Side-chain edits in a minibinder against an SIS domain-containing protein

The target is an SIS domain-containing protein from Actinomycetes.

Target sequence: MLGVGTSSPLAQDAAYRFRTVGLTTEAPLDPHIQHVTARLLHPGTACLAISHTGQTQETLASAAAAKQAGAETIALTSFYRSPLAKIVETCLVAGSRETKFRIEAMSSRIIHSTILDALYVAVCLANPERAQTTQQLTAEVLAEHRI

Starting binder sequence: SNEANKARLQQLIDRLIALFDGQIDELKADYRQAVADGDKDDAQDVKENIEFNQKDDSKFINMLKGILDPAKQ

The two are predicted to dock like this:
């Protein structure tokens, strides 16, 4: 199961997409709920932390709690040498050094979005029947909301 | 379909490799600039960032490749 801790729109979109292919995914917006959710993870689950600076105390606490709970930990950041990189097992950085504030914020989103797309497809390939069944159920639910 | 998803994952892997290589090339340019400026502390910091990111980038790419072709772990 996957827990996603962040306040960014990218993380919310990713959590929705993971749910549509049958991965139980939580992406709480409230930092206290993020911490509780991370603490309740277990081996066989994952935490994906999306943090622009990798320095937000709430994100650091949640990532540490997820790792202590036995979850696999991955971070997506935009700056090098962040504290978050020391906590998680894998930290993927998309950007330049923290002292250069160019238009790399747009480049970071492209790279992070590509990473999340790859994860989405990988989840589908890991269990194709689950992905197909959940996509069919999602389509049925959306059809129920049309008049 | 599974075949379409495998093709898309391969395409995304190729795109990620290119994007990661571009980021590393930018860091190498930063390293050369730090050396030219005589900033030895900054040059060392950039060099460590290159090594750290190459390791984690490779780990992530290999994981994706393993999903695409589980027999070739």
């Amino acid at each position: 199961m996957l827990g996603v801790g962040t306040s960014s729109p990218l993380a919310q979109d990713a959590a929705y997409r993971f749910r549509t292919v049958g991965l139980t995914t939580e992406a709480p917006l409230d930092p206290h709920i993020q911490h509780v959710t991370a603490r309740l993870l277990h081996p066989g689950t994952a935490c994906l932390a999306i943090s622009h600076t990798g320095q937000t105390q709430e994100t650091l606490a949640s990532a540490a709690a997820a790792k202590q709970a036995g979850a696999e930990t991955i971070a997506l950041t935009s700056f090098y040498r962040s504290p978050l990189a020391k906590i998680v097992e894998t930290c993927l950085v998309a950007g330049s050094r923290e002292t250069k504030f160019r238009i790399e914020a747009m480049s970071s989103r492209i790279i992070h979005s590509t990473i999340l797309d790859a994860l989405y497809v990988a989840v589908c390939l890991a269990n194709p029947e689950r992905a197909q069944t959940t996509q069919q159920l999602t389509a049925e639910v959306l059809a129920e909301h049309r008049i | 379909s599974n075949e379409a998803n495998k093709a898309r994952l391969q395409q995304l892997i190729d795109r990620l490799i290119a994007l990661f290589d571009g980021q590393i090339d930018e860091l190498k340019a930063d390293y050369r600039q730090a050396v030219a400026d005589g900033d030895k502390d900054d040059a060392q910091d950039v060099k460590e960032n290159i090594e750290f990111n190459q390791k984690d980038d490779s780990k992530f790419i290999n994981m994706l490749k393993g999903i695409l072709d589980p027999a070739k772990q």

Nothing here is measured in the laboratory: every structure is computed, and every effect is judged from the predicted interface.

1. The binder with R8D and L27V should bind the target less avidly than the reference, the best design so far and here the starting one. Binder Asp8 rests against target Val121, and the smaller Val27 still meets target Tyr80. The new carboxylate may be unwelcome near target Asp117, but contacts also lapse farther away, at binder Phe52 and Lys59, so the cause is uncertain.

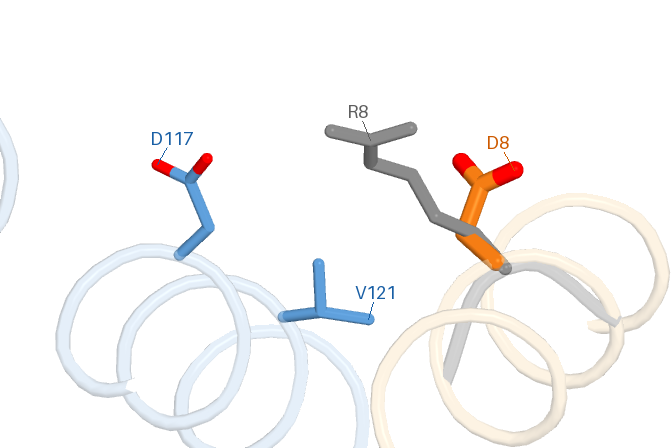
R8D beside target Asp117 and Val121, with the old side chain gray, the new one orange and target residues blue. Here and below, any dashes link polar atoms that lie close in one sampled model; the text counts only contacts that most of the models share.

2. With L9I and E26R, the binder is predicted to grip the target worse. Binder Ile9 keeps target Leu125 but trades Ala118 for Val121 and Ala122, while binder Lys6 loses Leu125. Binder Arg26 adds a salt bridge to target Glu104. Isoleucine branches close to the backbone and may suit this helical contact less well than leucine.

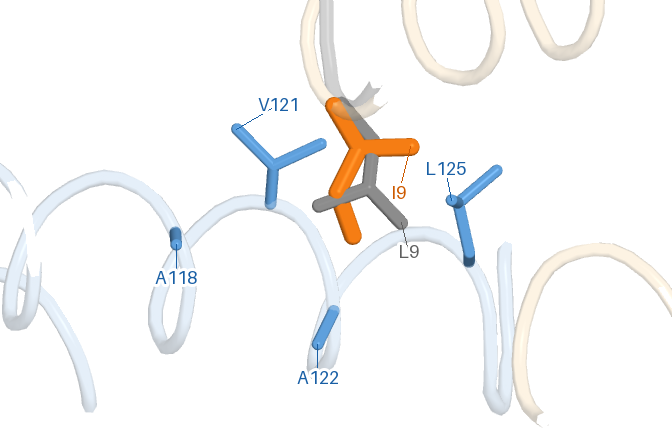
L9I with target Ala118, Val121, Ala122 and Leu125.

3. Versus the reference, the combination of R8E, L9F, L12I and E26R is expected to bind worse. Binder Phe9 spreads across target Ala118, Val121, Ala122 and Leu125, Glu8 and Ile12 reach target Val121, and Arg26 again pairs with target Glu104. Binder Phe20, however, slips from target Ile115 to Ile111, and Leu27 leaves target Tyr80. Local gains may come at the cost of fit elsewhere.

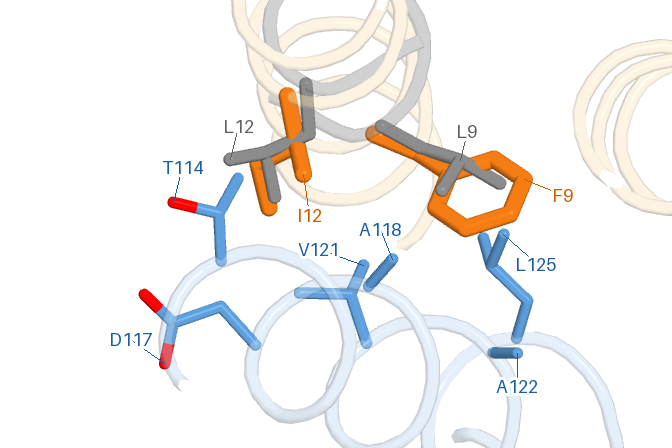
L9F and L12I with target Asp117, Ala118, Val121, Ala122 and Leu125.

4. The binder with R8Y and F20Y should bind less avidly than the reference. Binder Tyr8 lies against target Val121, but Tyr20 only grazes target Ile115, which Phe20 covered. The binder shifts, and its Leu9 and Leu16 lose target Leu125 and Ile115, respectively. A hydroxyl is plausibly hard to accommodate on this hydrophobic surface, although neither edit is tested alone.

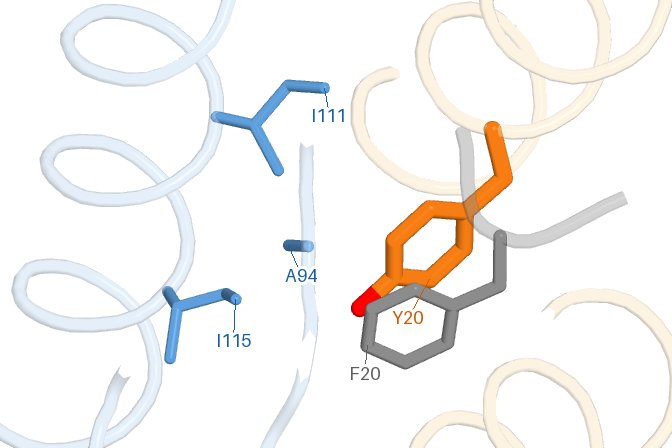
F20Y near target Ala94, Ile111 and Ile115.

5. With N2H and K6M, the binder is predicted to grip about the same. Binder His2 largely gives up the contact of Asn2 with target Pro128, while Met6 meets target Leu125 as the aliphatic stem of lysine did. This end of the first helix appears to tolerate some variation.

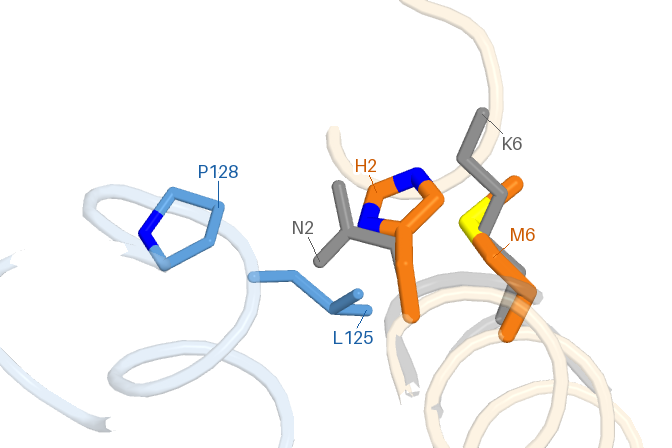
N2H and K6M near target Leu125 and Pro128.

6. Versus the reference, the pair F52A and L64M is expected to bind about equally well. Removing the ring at binder position 52 removes its contacts with target Ala85 and Cys91, while binder Met64 keeps target Ala118 and adds Ala122. Either the ring contributes little or the flexible methionine compensates.

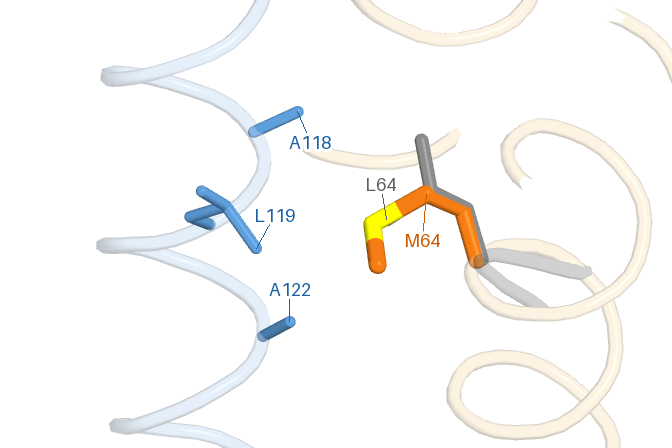
L64M with target Ala118, Leu119 and Ala122.

7. The binder with L19F and L64I should bind about as avidly as the reference. Binder Phe19 keeps target Ile111 and exchanges Thr114 for Ala94. Binder Ile64 loses target Ala118 and merely skims Leu119 and Ala122. Both positions stay hydrophobic, which may be why the rearrangement has no clear net cost.

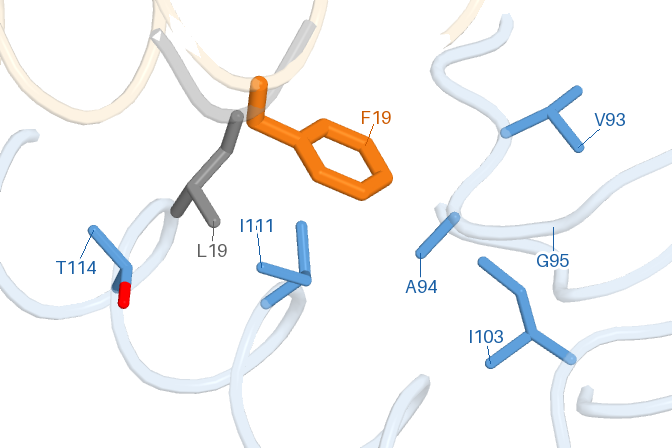
L19F among target Ala94, Ile111 and Thr114.

8. With Q23S and N49K, the modelled binder grips the target worse. Binder Gln23 hydrogen-bonds to the backbone of target Gly95 and leans on Ile111; serine seems too short for either role. Binder Lys49 retains target Tyr80 and Arg81 but brings positive charge near that arginine. Binder Lys59 also loses its hydrogen bonds to target Glu89 and Thr90.

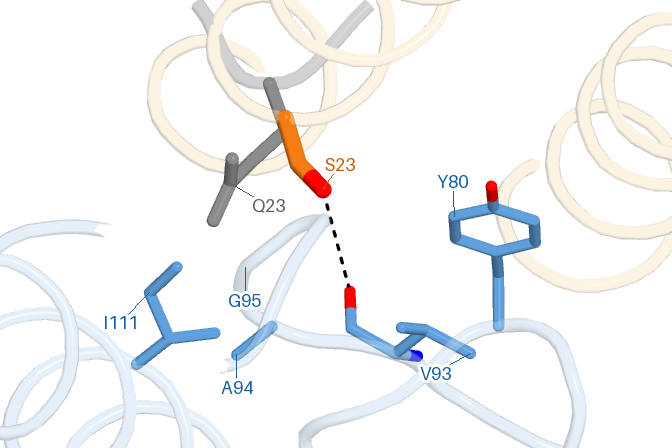
Q23S near target Ala94, Gly95 and Ile111.

9. Versus the reference, the combination of D25N, D42L, N49H and F52H is predicted to bind better, and it becomes the new reference. Binder His52 trades the nonpolar contacts of phenylalanine for a hydrogen bond to the backbone of target Cys91. It also sits against target Tyr80, as do binder His49 and Glu48, while binder Asn53 now hydrogen-bonds to the backbone of target Val93. Histidine offers both a flat ring and polar nitrogens, which plausibly suits a strand with accessible backbone beside a tyrosine. Binder Leu42 gives up a salt bridge to target Arg97, and Asn25 makes no lasting contact. No single edit can be credited.

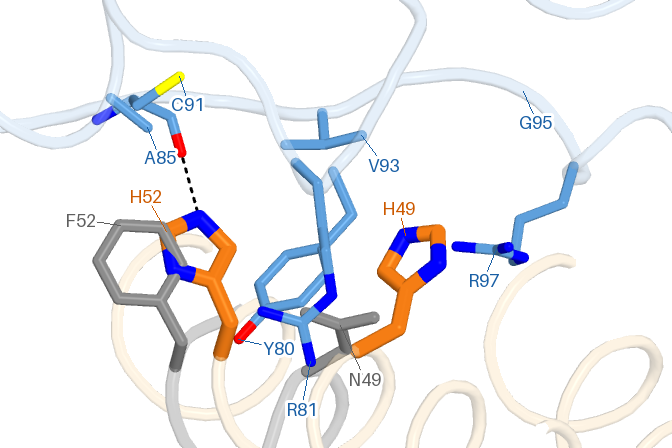
F52H and N49H with target Tyr80, Arg81, Cys91 and Val93.

10. The binder with K6L and N53D should bind less avidly than the reference. Binder Leu6 preserves the contact with target Leu125, whereas Asp53 loses the hydrogen bond to the Val93 backbone of the target. Unlike asparagine, charged aspartate cannot donate a side-chain hydrogen bond, though its share of the decline is unresolved.

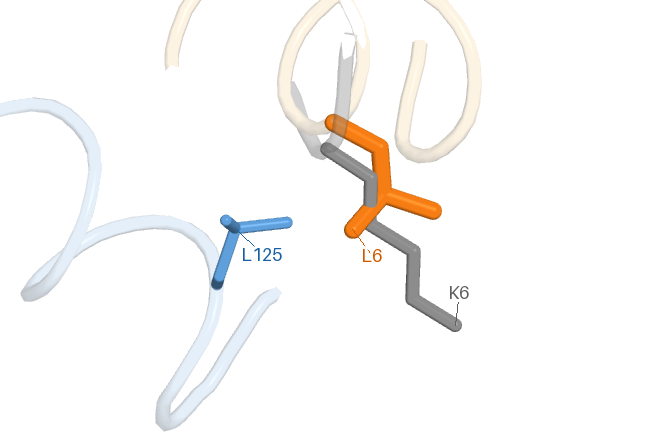
K6L beside target Leu125.

11. With Q33M, D37P, H49Q and D56I, the binder is expected to grip worse. Binder Met33 gains target Phe101, and Gln49 stays on target Tyr80. Binder Ile56 meets target Leu92 in place of Thr90 and the Cys91 backbone, and binder Asn53 and Lys59 lose backbone hydrogen bonds. Pro37 makes no steady target contact but could disturb the binder's first helix, so several explanations remain.

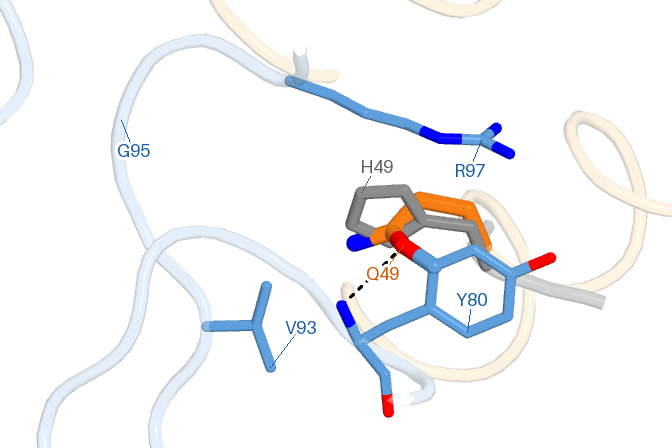
H49Q near target Tyr80, Val93, Gly95 and Arg97.

12. Versus the reference, the pair D56K and I67L is predicted to bind worse. Binder Leu67 keeps target Ala122, but the long, positive Lys56 hardly engages the strand that aspartate bonded to. Binder His52 and Lys59 also lose their bonds to the backbone of target Cys91 and Glu89. This wider disruption may outweigh new contacts with target Lys100 and Phe101.

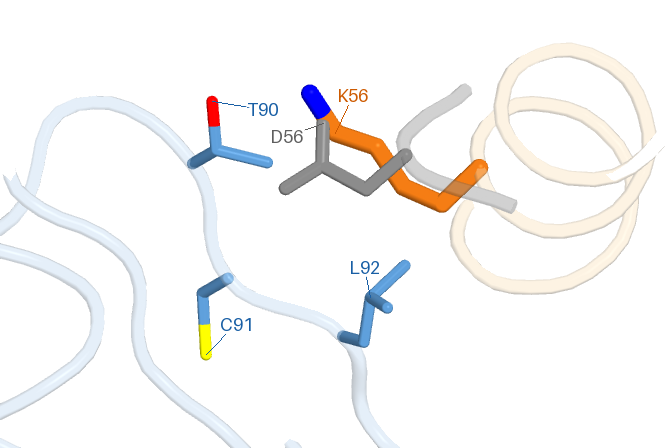
D56K near target Thr90, Cys91 and Leu92.

13. The binder with E3Q and P70R should bind more avidly than the reference, and it takes over that role. Neither position steadily touches the target before or after, but binder Ala71 now reaches target Leu125. Removing proline may let the end of the second helix form more regularly, although the contacts alone do not establish this.

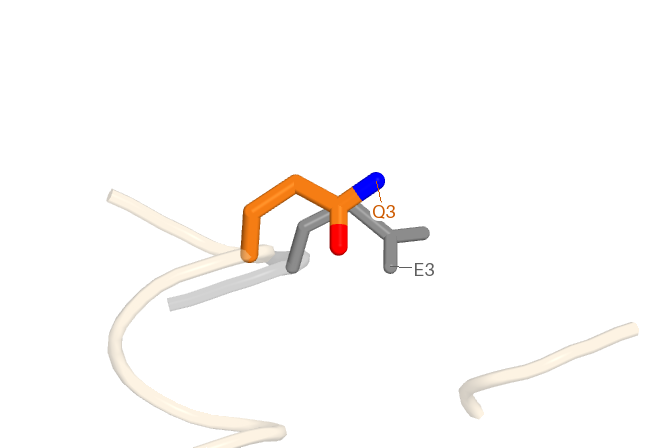
E3Q, with no target residue close enough to be drawn.

14. With L12S and N53F, the binder is predicted to grip far worse. Small, polar Ser12 of the binder keeps target Ala118 but no longer lies against Asp117. Binder Phe53 replaces the hydrogen bond to target Val93 with nonpolar contacts to Val93 and Tyr80, while binder Glu48 and His52 lose that tyrosine. The bulky ring probably crowds out its neighbours, so both helices may suffer at once.

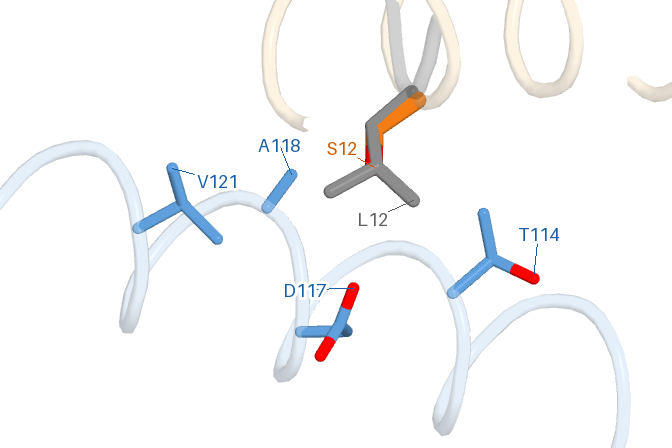
L12S with target Thr114, Asp117, Ala118 and Val121.

15. Versus the reference, the pair Q23V and I67W is expected to bind worse. Binder Gln23, which now rests on target Ala94 and Ile111, gives way to a valine that scarcely reaches the target. Binder Trp67 keeps target Ala122 and adds Ala126. Together with step 8, this suggests that position 23 needs length, although both shortenings come with another edit.

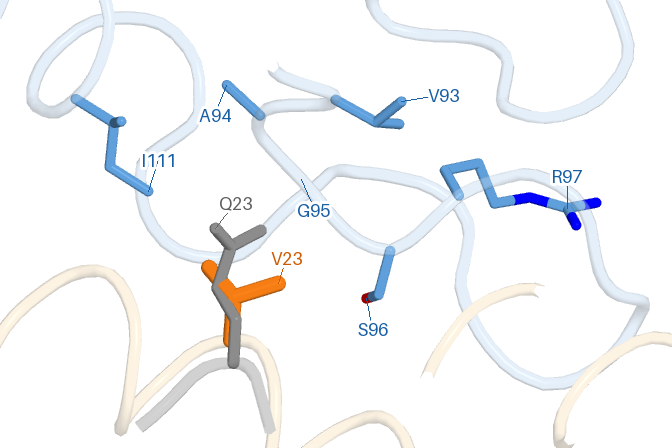
Q23V near target Ala94, Gly95 and Ile111.

16. The binder with N53D and D56V should bind about as avidly as the reference. Binder Asp53 again loses the bond to target Val93, and Val56 exchanges target Thr90 and the Cys91 backbone for Leu92. That hydrophobic contact may compensate, though isoleucine makes it too in step 11. The result indicates that neither hydrogen bond is indispensable and cautions against blaming step 10 on N53D alone.

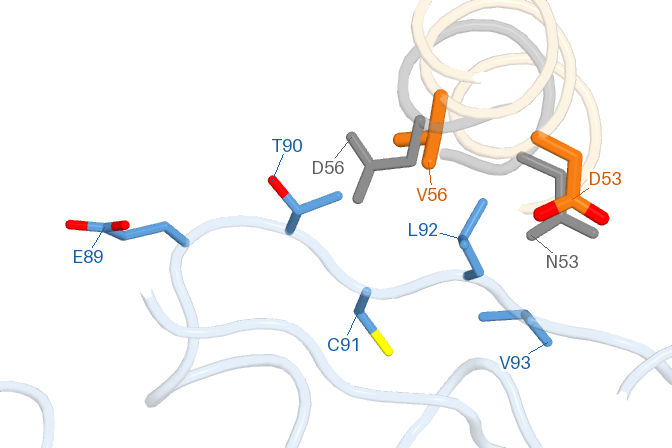
D56V and N53D along target Thr90, Cys91, Leu92 and Val93.

17. With R15Q, L64Q, I67V and L68A, the binder is predicted to grip far worse, and no reliable bound arrangement emerges. In the reference, binder Arg15, Leu64 and Ile67 meet target Thr114, Ala118 and Ala122, respectively, and Leu68 brushes target Leu125. Making position 64 polar while shrinking 67 and 68 plausibly erodes the hydrophobic face of the second helix, but the new contacts cannot be read.

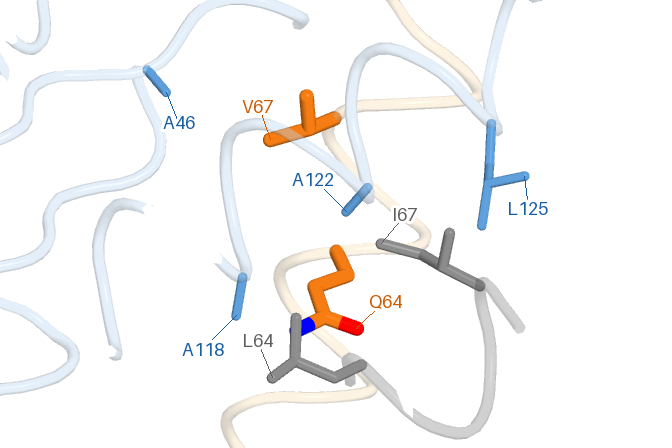
I67V and L64Q, laid onto the earlier design's pose, near target Ala118, Ala122 and Leu125.

18. Versus the reference, the combination of H49Y, D56Y, F60M and A71K is expected to bind worse. Binder Met60 keeps only target Ile115, whereas Phe60 also spanned Leu92 and Leu119. The binder shifts: its Tyr49 moves from target Tyr80 and Ser96 to Arg97 and Thr99, its Tyr56 leaves the Cys91 backbone for Tyr80 and Val93, and its Lys71 loses Leu125. Two added bulky side chains and a weakened hydrophobic anchor could together explain the displacement.

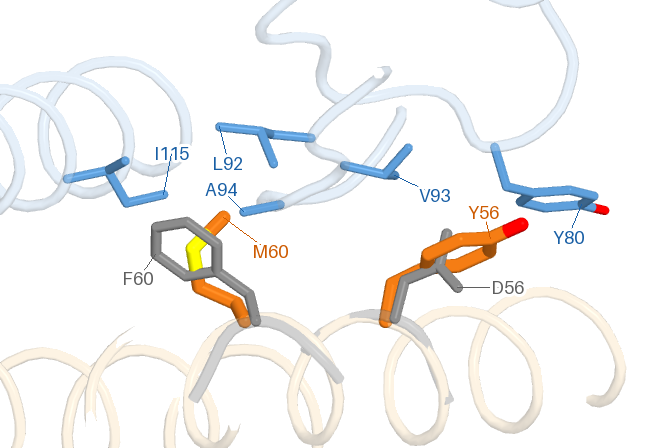
F60M and D56Y with target Tyr80, Leu92, Val93 and Ile115, the old binder laid onto the new pose.

The best design overall comes from step 13 and carries E3Q, D25N, D42L, N49H, F52H and P70R. It is predicted, with a confidently modelled interface, to bind far better than the starting binder.

Final binder sequence: SNQANKARLQQLIDRLIALFDGQINELKADYRQAVADGDKDLAQDVKEHIEHNQKDDSKFINMLKGILDRAKQ

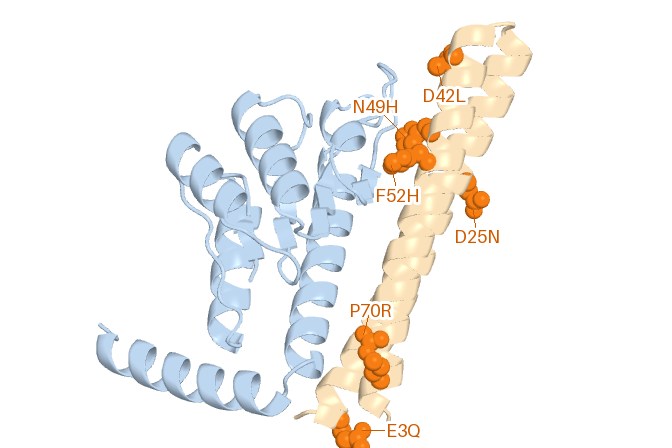
The final complex, with the target pale blue, the binder pale orange and side chains that differ from the start as orange spheres.

The predictions favor hydrophobic cover for the target helix from Ile111 to Leu125, supplied by binder Leu9, Leu12, Leu16, Leu19, Phe20, Phe60, Leu64 and Ile67, with Ala71 at the edge. Positions 19 and 64 appear to accept some other nonpolar side chains, while position 23 seems to need the reach of glutamine.

Along the target segment from Glu89 to Val93, they favor polar side chains able to bond with backbone, namely binder His52, Asn53, Asp56 and Lys59, although 53 and 56 allow some exchange. Binder Glu48, His49 and His52 surround target Tyr80. Acidic binder residues complement the target's arginines, with Asp45 and Glu48 at Arg81 and Asp30 at Arg102.

The predictions argue against polar replacements at binder positions 12, 20 and 64, short side chains at 23, bulky rings at 53 and 56, lysine at 56, and extra contacts gained by displacing existing ones. Because every step combines edits, these preferences remain inferences.